Substitutions in a minibinder against a PRC-barrel protein

The target was a PRC-barrel domain-containing protein from Bacillota: MIRHKQLITLDLIEKESGKSIGKIEDVVYSKDGKKIEYIIVKNNNLFRNKLLIPYDKIRFLDRYQVLFLGDIDSYLNQVNIDIKNHLKLIDKVIKLENGEYLGYVKDIVINKKDGSIDGFIITEGLFEDLIKGRNYIPLLNNMRIAEEGLYLPDGFEM

The starting binder had 76 residues: MIFKFSEKDFDPEEQEAMKKILKIAEKIKKNKNLSEKEKLKLKIRFFRLAFSYFEEYEDDDFEDFLFDVYDEVFLN

Predicted starting complex, target first:
Amino acid sequence: MIRHKQLITLDLIEKESGKSIGKIEDVVYSKDGKKIEYIIVKNNNLFRNKLLIPYDKIRFLDRYQVLFLGDIDSYLNQVNIDIKNHLKLIDKVIKLENGEYLGYVKDIVINKKDGSIDGFIITEGLFEDLIKGRNYIPLLNNMRIAEEGLYLPDGFEM
Amino acid sequence: MIFKFSEKDFDPEEQEAMKKILKIAEKIKKNKNLSEKEKLKLKIRFFRLAFSYFEEYEDDDFEDFLFDVYDEVFLN
């Protein structure tokens, strides 16, 4: 398991050369919100290009480094990924279907092997975090993931 | 269960959390007749205990312990 906020601190290493390609800056979740499809890598090159790397082309080496298993030349000409429209889950509001506010996504627990989302670390706010701590909501089949928020069925209790 | 960490490398609050986490892990490993609903409830309790101490510590070793236990109990 790895947290989203930890994953975006890691360095992507080219398998053949052992050289750093760049730092993982963000991830692209699938439209259904169930897994990571791609990682977004800030290229070390001066052109400030971002690389979109399929999650199935990476392997974790250690706490700080991820190995790229593919051919980097196949990805150097990647441009115009739709980063603006990719599903963002961090900071997404969590509600019941009736509109009751439960909190927001602080972090995401991810299975390193396949990029699947295990669940969400949620916070109700700074004051509630100090008194109650944080809560965990597992990814549920009846959870609805939308642009404006994550929705749980009415009467859902932790 | 074999872990890389000495308990004394953690503060007393983390040590208390480790003990509670391991107790849940033992319960899951010993009970092969847990329903999917019961396993889900224990997973939620596992992470609620763990994340009560999260981010305030920024402790990579505690997180590695947590996810090593998780992977052994829930992914095996």
């Amino acid at each position: 398991m790895i947290r989203h906020k930890q994953l975006i601190t890691l360095d992507l290493i080219e398998k053949e050369s052992g050289k750093s390609i760049g730092k993982i800056e963000d991830v692209v979740y699938s439209k259904d919100g169930k897994k990571i499809e791609y990682i977004i890598v800030k290229n070390n090159n001066l052109f400030r290009n971002k690389l979109l790397i399929p999650y199935d082309k990476i392997r974790f080496l250690d706490r700080y480094q991820v190995l790229f298993l593919g051919d980097i030349d196949s990805y150097l000409n990647q441009v115009n990924i739709d980063i603006k429209n990719h599903l963002k889950l961090i900071d997404k509001v969590i509600k019941l279907e009736n509109g009751e506010y439960l909190g927001y996504v602080k972090d995401i627990v991810i299975n390193k092997k396949d990029g699947s989302i295990d669940g969400f670390i949620i916070t109700e706010g700074l004051f509630e975090d100090l008194i109650k701590g944080r809560n965990y909501i597992p990814l549920l089949n009846n959870m609805r993931i939308a642009e404006e928020g994550l929705y749980l069925p009415d009467g859902f209790e932790m | 269960m074999i872990f890389k960490f000495s308990e004394k490398d953690f503060d007393p609050e983390e040590q208390e959390a480790m003990k509670k986490i391991l107790k849940i892990a033992e319960k899951i490993k010993k009970n092969k007749n847990l329903s999917e609903k019961e396993k889900l409830k224990l997973k939620i309790r596992f992470f609620r205990l763990a994340f009560s101490y999260f981010e305030e510590y920024e402790d990579d070793d505690f997180e590695d312990f947590l996810f090593d236990v998780y992977d052994e109990v829930f992914l095996n």

The site spanned target strands and neighboring loops. The binder's second helix laid hydrophobic side chains against target Val109, Ile121, Tyr136 and Pro138, with polar links to Lys106, Asp118, Arg134 and Asn135. Its acidic third helix covered the target's N-terminus and paired with Arg3 and Arg63. All structures and binding outcomes here were predicted by computation, and none was measured.

The first design, K43N+E55W, left predicted binding about unchanged. Asn43 replaced the salt bridge to target Asp118 with a hydrogen bond, while Trp55 gave up those to Lys106 and Arg134 and lay against both residues and Asp129. The broader packing may have offset the lost charge pairs.

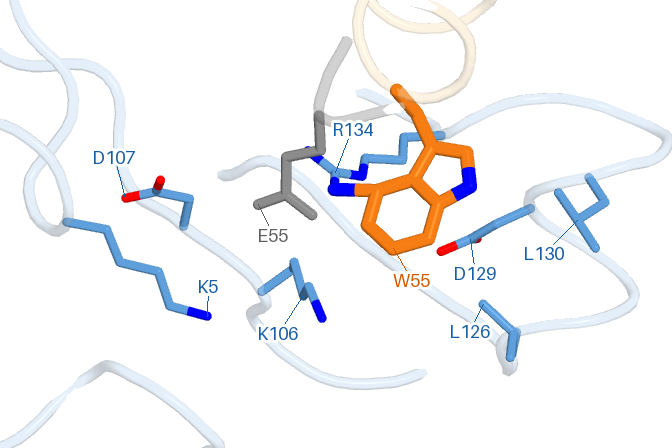
E55W, with the old side chain in gray, the new one in orange and target residues, including Lys106, Asp129 and Arg134, in blue. Here and below, any dashes link polar atoms that lie close in one sampled model; some don't hold up in repeat predictions, and the text doesn't count them.

D61T+Y70W, also made from the starting binder, came out level with it. Thr61 let go of target Arg63, and Trp70 kept its place on Met1 while trading the tyrosine's hydrogen bond to Asp118 for contact with Tyr136.

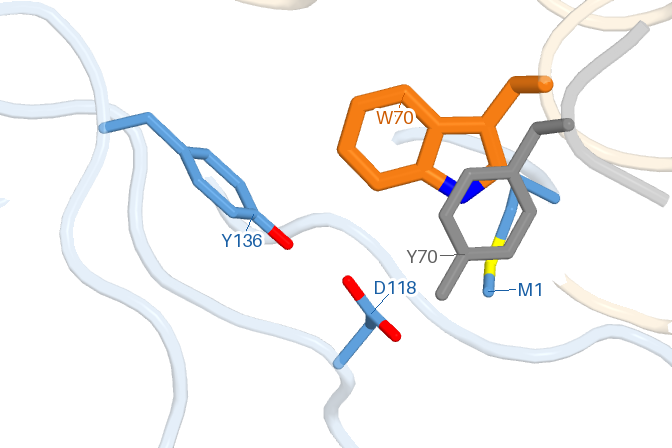
Y70W beside target Met1, Asp118 and Tyr136.

The calculation was indifferent to E55P+D64L. Pro55 had no lasting contact with the target, Leu64 leaned on target Arg63 in place of a salt bridge, and binder Asp60 also left that arginine. Such charge pairs may contribute little individually, as is common where water competes for them.

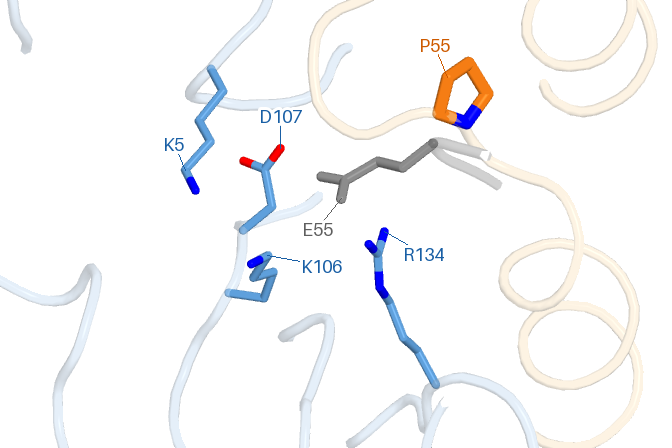
E55P near target Lys106 and Arg134.

F54D+D60E likewise made no appreciable predicted difference, so the starting binder remained the current lead. Glu60 paired with target Arg63 as the aspartate had. Asp54 lost the phenylalanine's packing on Arg3 and its backbone hydrogen bond to Arg134, and binder Glu55 lost its salt bridges, suggesting a forgiving part of the interface.

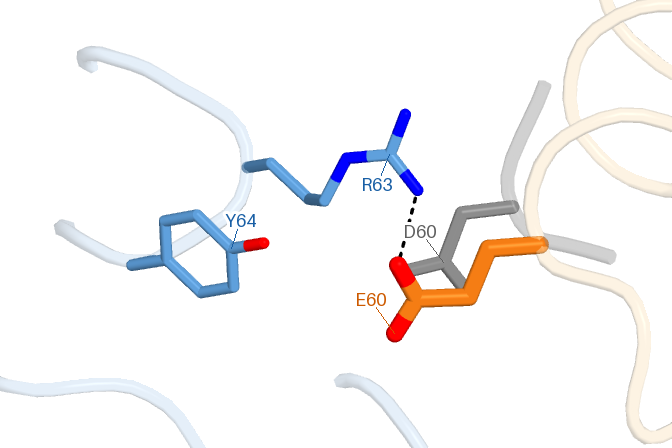
D60E with target Arg63 and Tyr64.

F47M+F51L produced a large predicted gain and became the current lead. Met47 stayed on target Tyr136, while Leu51 touched Ile121 and Arg134, where the phenylalanine had touched Val109, Ile121 and Tyr136. The binder shifted, bringing its Leu40 against target Leu140 and its Tyr70 more snugly against Asp118. Exchanging rigid rings for slimmer side chains probably let the second helix settle better, though neither substitution could be credited alone.

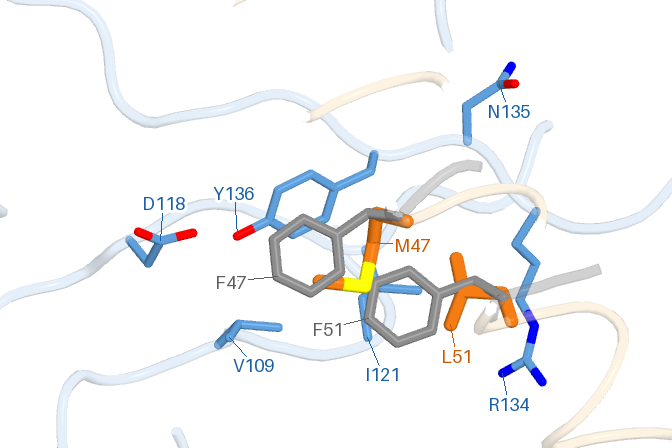
F47M+F51L among target Val109, Ile121, Arg134 and Tyr136.

On that background, R48Q+L75W was disfavored by the calculation. Gln48 lost the arginine's hydrogen bond to target Asn135 and only grazed the surface, and binder Leu40 came off Leu140. Trp75 rested on Met1 as the leucine had, which made position 48 the likelier cause.

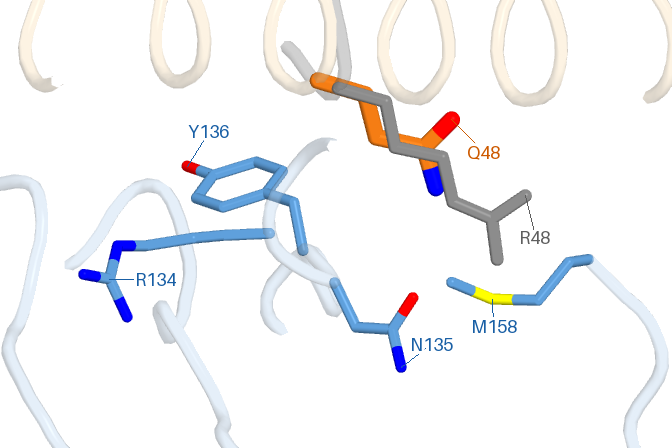
R48Q near target Arg134, Asn135, Tyr136 and Met158.

With E63N+D71E, predicted binding held steady. Asn63 gave up the salt bridges to target Arg3 and Arg63, and binder Lys43 parted from Asp118. Glu71 kept the hydrogen bond to the backbone of target Met1 and added packing there, perhaps in compensation.

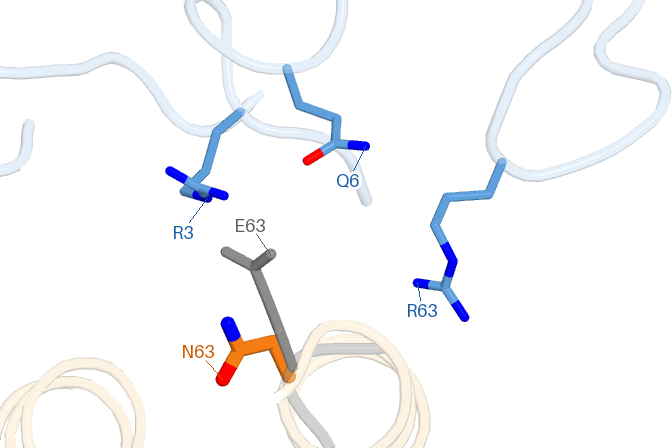
E63N with target Arg3, Gln6 and Arg63.

L40A+L75A was also neutral in the calculation. Ala40 scarcely reached target Pro138 and Leu140, and Ala75 only brushed Met1, where the leucines had been in firm contact. Binder Lys43 picked up contact with Pro138. Neither leucine appeared essential.

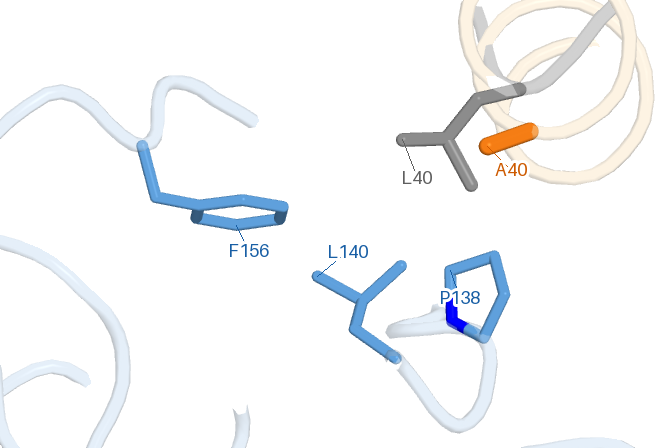
L40A opposite target Pro138, Leu140 and Phe156.

D64Y+F67Y brought a predicted loss. Tyr64 still lay on target Arg63 but could not pair with its charge. Phe67 had nestled among target Met1, Ile2, Arg3 and Val109; Tyr67 kept only Met1 and hydrogen-bonded to Gln6. The hydroxyl's need for a polar partner may have drawn the ring from its seat, although the lost salt bridge could also have mattered.

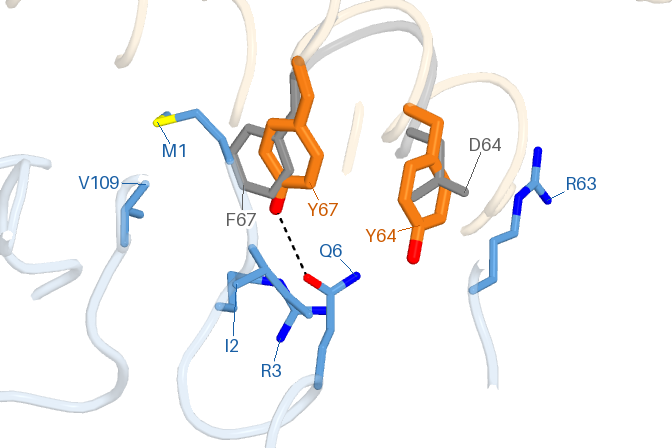
D64Y+F67Y with target Met1, Arg3, Gln6, Arg63 and Val109.

K41Y+K43E was strongly disfavored by the calculation. The binder could not be placed reliably, so there were no new contacts to interpret. In the current lead, Lys41 had no stable partner on the target, whereas Lys43 paired with Asp118. A glutamate facing that aspartate would be expected to repel it, a plausible explanation that left the role of Tyr41 open.

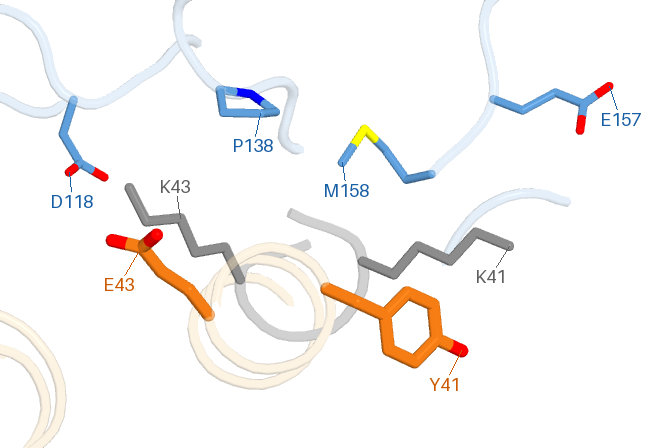
K41Y+K43E shown with target Asp118, Pro138, Glu157 and Met158.

L40F+L51F gave a large predicted loss. Phe40 held target Pro138 but not Leu140. The restored Phe51 returned to Val109, Ile121 and Tyr136 and made a backbone hydrogen bond to Asn135, while binder Arg48 lost its own bond to Asn135 and Glu55 left Arg134. Together with F47M+F51L, this suggested that a ring at 51 seated the helix poorly despite its extensive contacts, though Phe40 may have shared the blame.

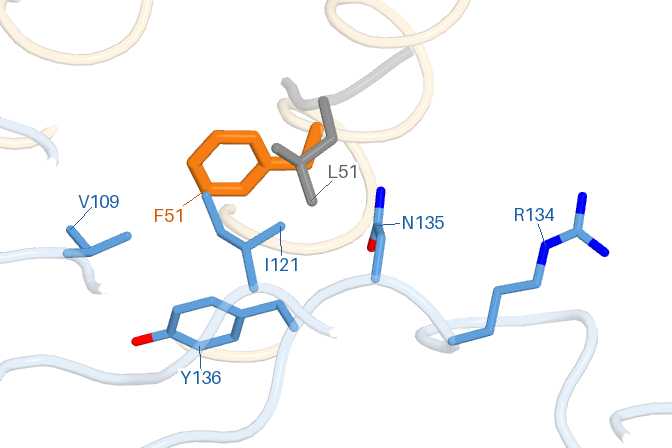
L51F among target Val109, Ile121, Asn135 and Tyr136.

The calculation disfavored R48T+Y70H. The short Thr48 made no hydrogen bond to target Asn135, and His70 remained on Met1 but lost both packing and hydrogen bonding with Asp118. As with R48Q+L75W, binder Leu40 slipped off Leu140, hinting that the arginine helped position the whole helix.

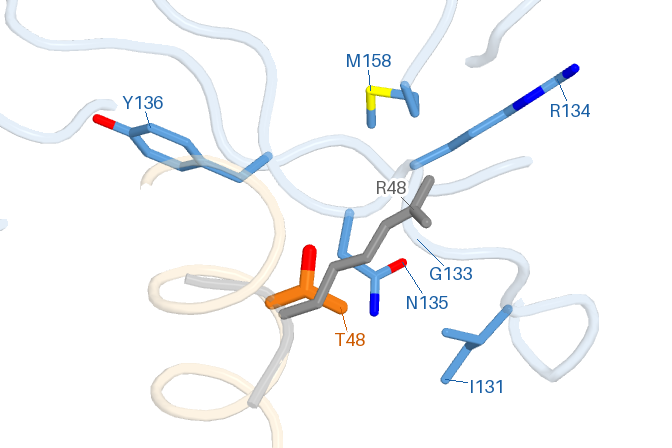
R48T near target Gly133, Asn135 and Tyr136.

For R48L+L75K, the predicted loss was large. Leu48 touched target Asn135 without the hydrogen bond, Lys75 abandoned Met1, and the binder moved, its Asn76 now meeting Met1. Since alanine at 75 had been tolerated, lost packing there seemed insufficient as an explanation; the missing arginine, the new positive charge or both were more likely responsible.

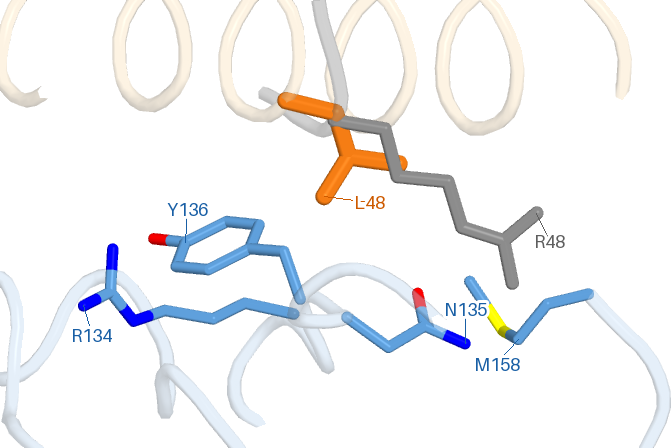
R48L beside target Arg134, Asn135 and Tyr136.

I44M+L75Y was favored by the calculation and became the current lead. Ile44 had touched only target Pro138, whereas the longer methionine also reached Phe156 and Met158. Tyr75 retained Met1 and both packed against and hydrogen-bonded to Asp118, and binder Lys43 settled onto Pro138. Each substitution extended the interface while keeping its old contact, so either could have contributed.

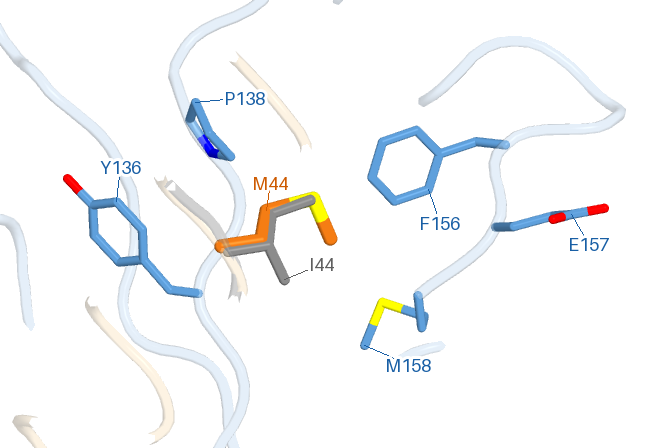
I44M with target Pro138, Phe156 and Met158.

Added to this lead, E55Q+D71V yielded no clear predicted change. Gln55 stayed against target Arg134 without the salt bridge, Val71 exchanged a hydrogen bond to the Met1 backbone for nonpolar contact, and binder Lys43 lost its pairing with Asp118. Packing apparently sufficed at 55 and 71, but the substitutions were not kept.

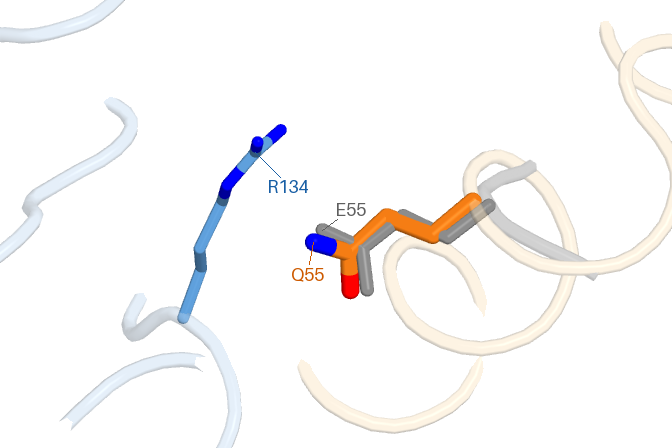
E55Q next to target Arg134.

L40V+E55D gave a predicted gain and was carried forward. Val40 still touched target Pro138 and Leu140, Asp55 kept the salt bridge to Arg134 without the glutamate's packing, and binder Asp60 added a backbone hydrogen bond to Arg63. Shorter side chains may have eased the fit, but the contacts did not clearly explain the gain, as the same Asp60 bond had appeared with E55Q+D71V.

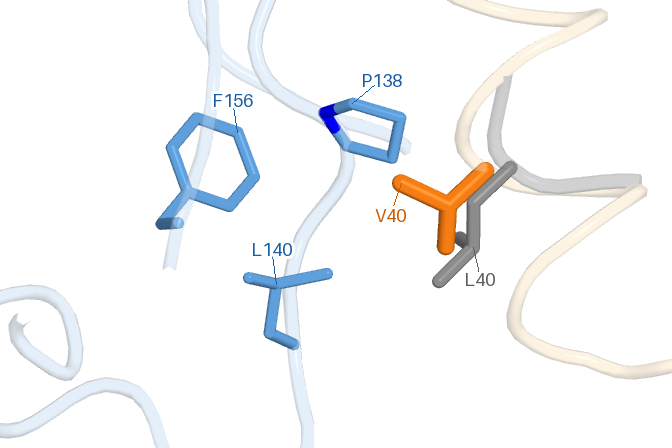
L40V opposite target Pro138, Leu140 and Phe156.

This last design, L40V+I44M+F47M+F51L+E55D+L75Y relative to the start, was the best overall, with a large predicted gain and a confidently modelled interface: MIFKFSEKDFDPEEQEAMKKILKIAEKIKKNKNLSEKEKVKLKMRFMRLALSYFDEYEDDDFEDFLFDVYDEVFYN

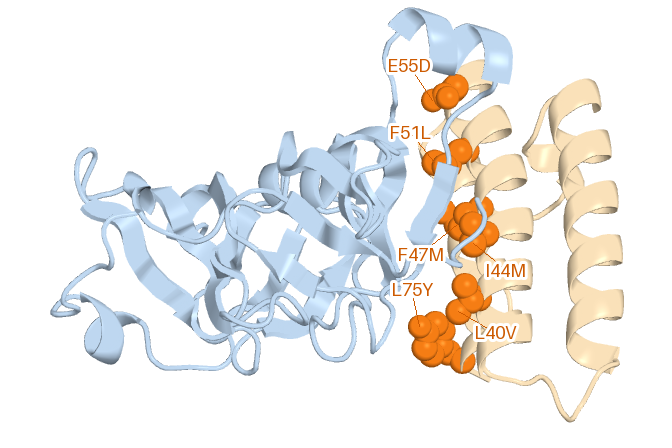
The final complex, with the target in pale blue, the binder in pale orange and the substituted side chains as orange spheres.

Against this target, the predictions favored a second helix with an aliphatic face: valine at binder position 40 on target Pro138 and Leu140, methionine at 44 reaching Phe156 and Met158, methionine at 47 on Tyr136, and leucine at 51 on Ile121 and Arg134. They favored keeping Arg48 for its hydrogen bond to target Asn135, with Lys43 facing Asp118 and a short acid at 55 facing Arg134. On the third helix, the preferred arrangement was Phe67 against target Met1, Arg3 and Val109, with tyrosines at 70 and 75 spanning Met1 and Asp118. Acids at 60, 61, 63 and 64 complemented target Arg3 and Arg63, though individual salt bridges appeared dispensable.

The features to avoid, by the same predictions, were phenylalanines at 40 and 51, an acid at 43, replacement of Arg48, tyrosine at 67, histidine at 70 and lysine at 75. Because every design changed two positions at once, each of these single-residue preferences remained an inference.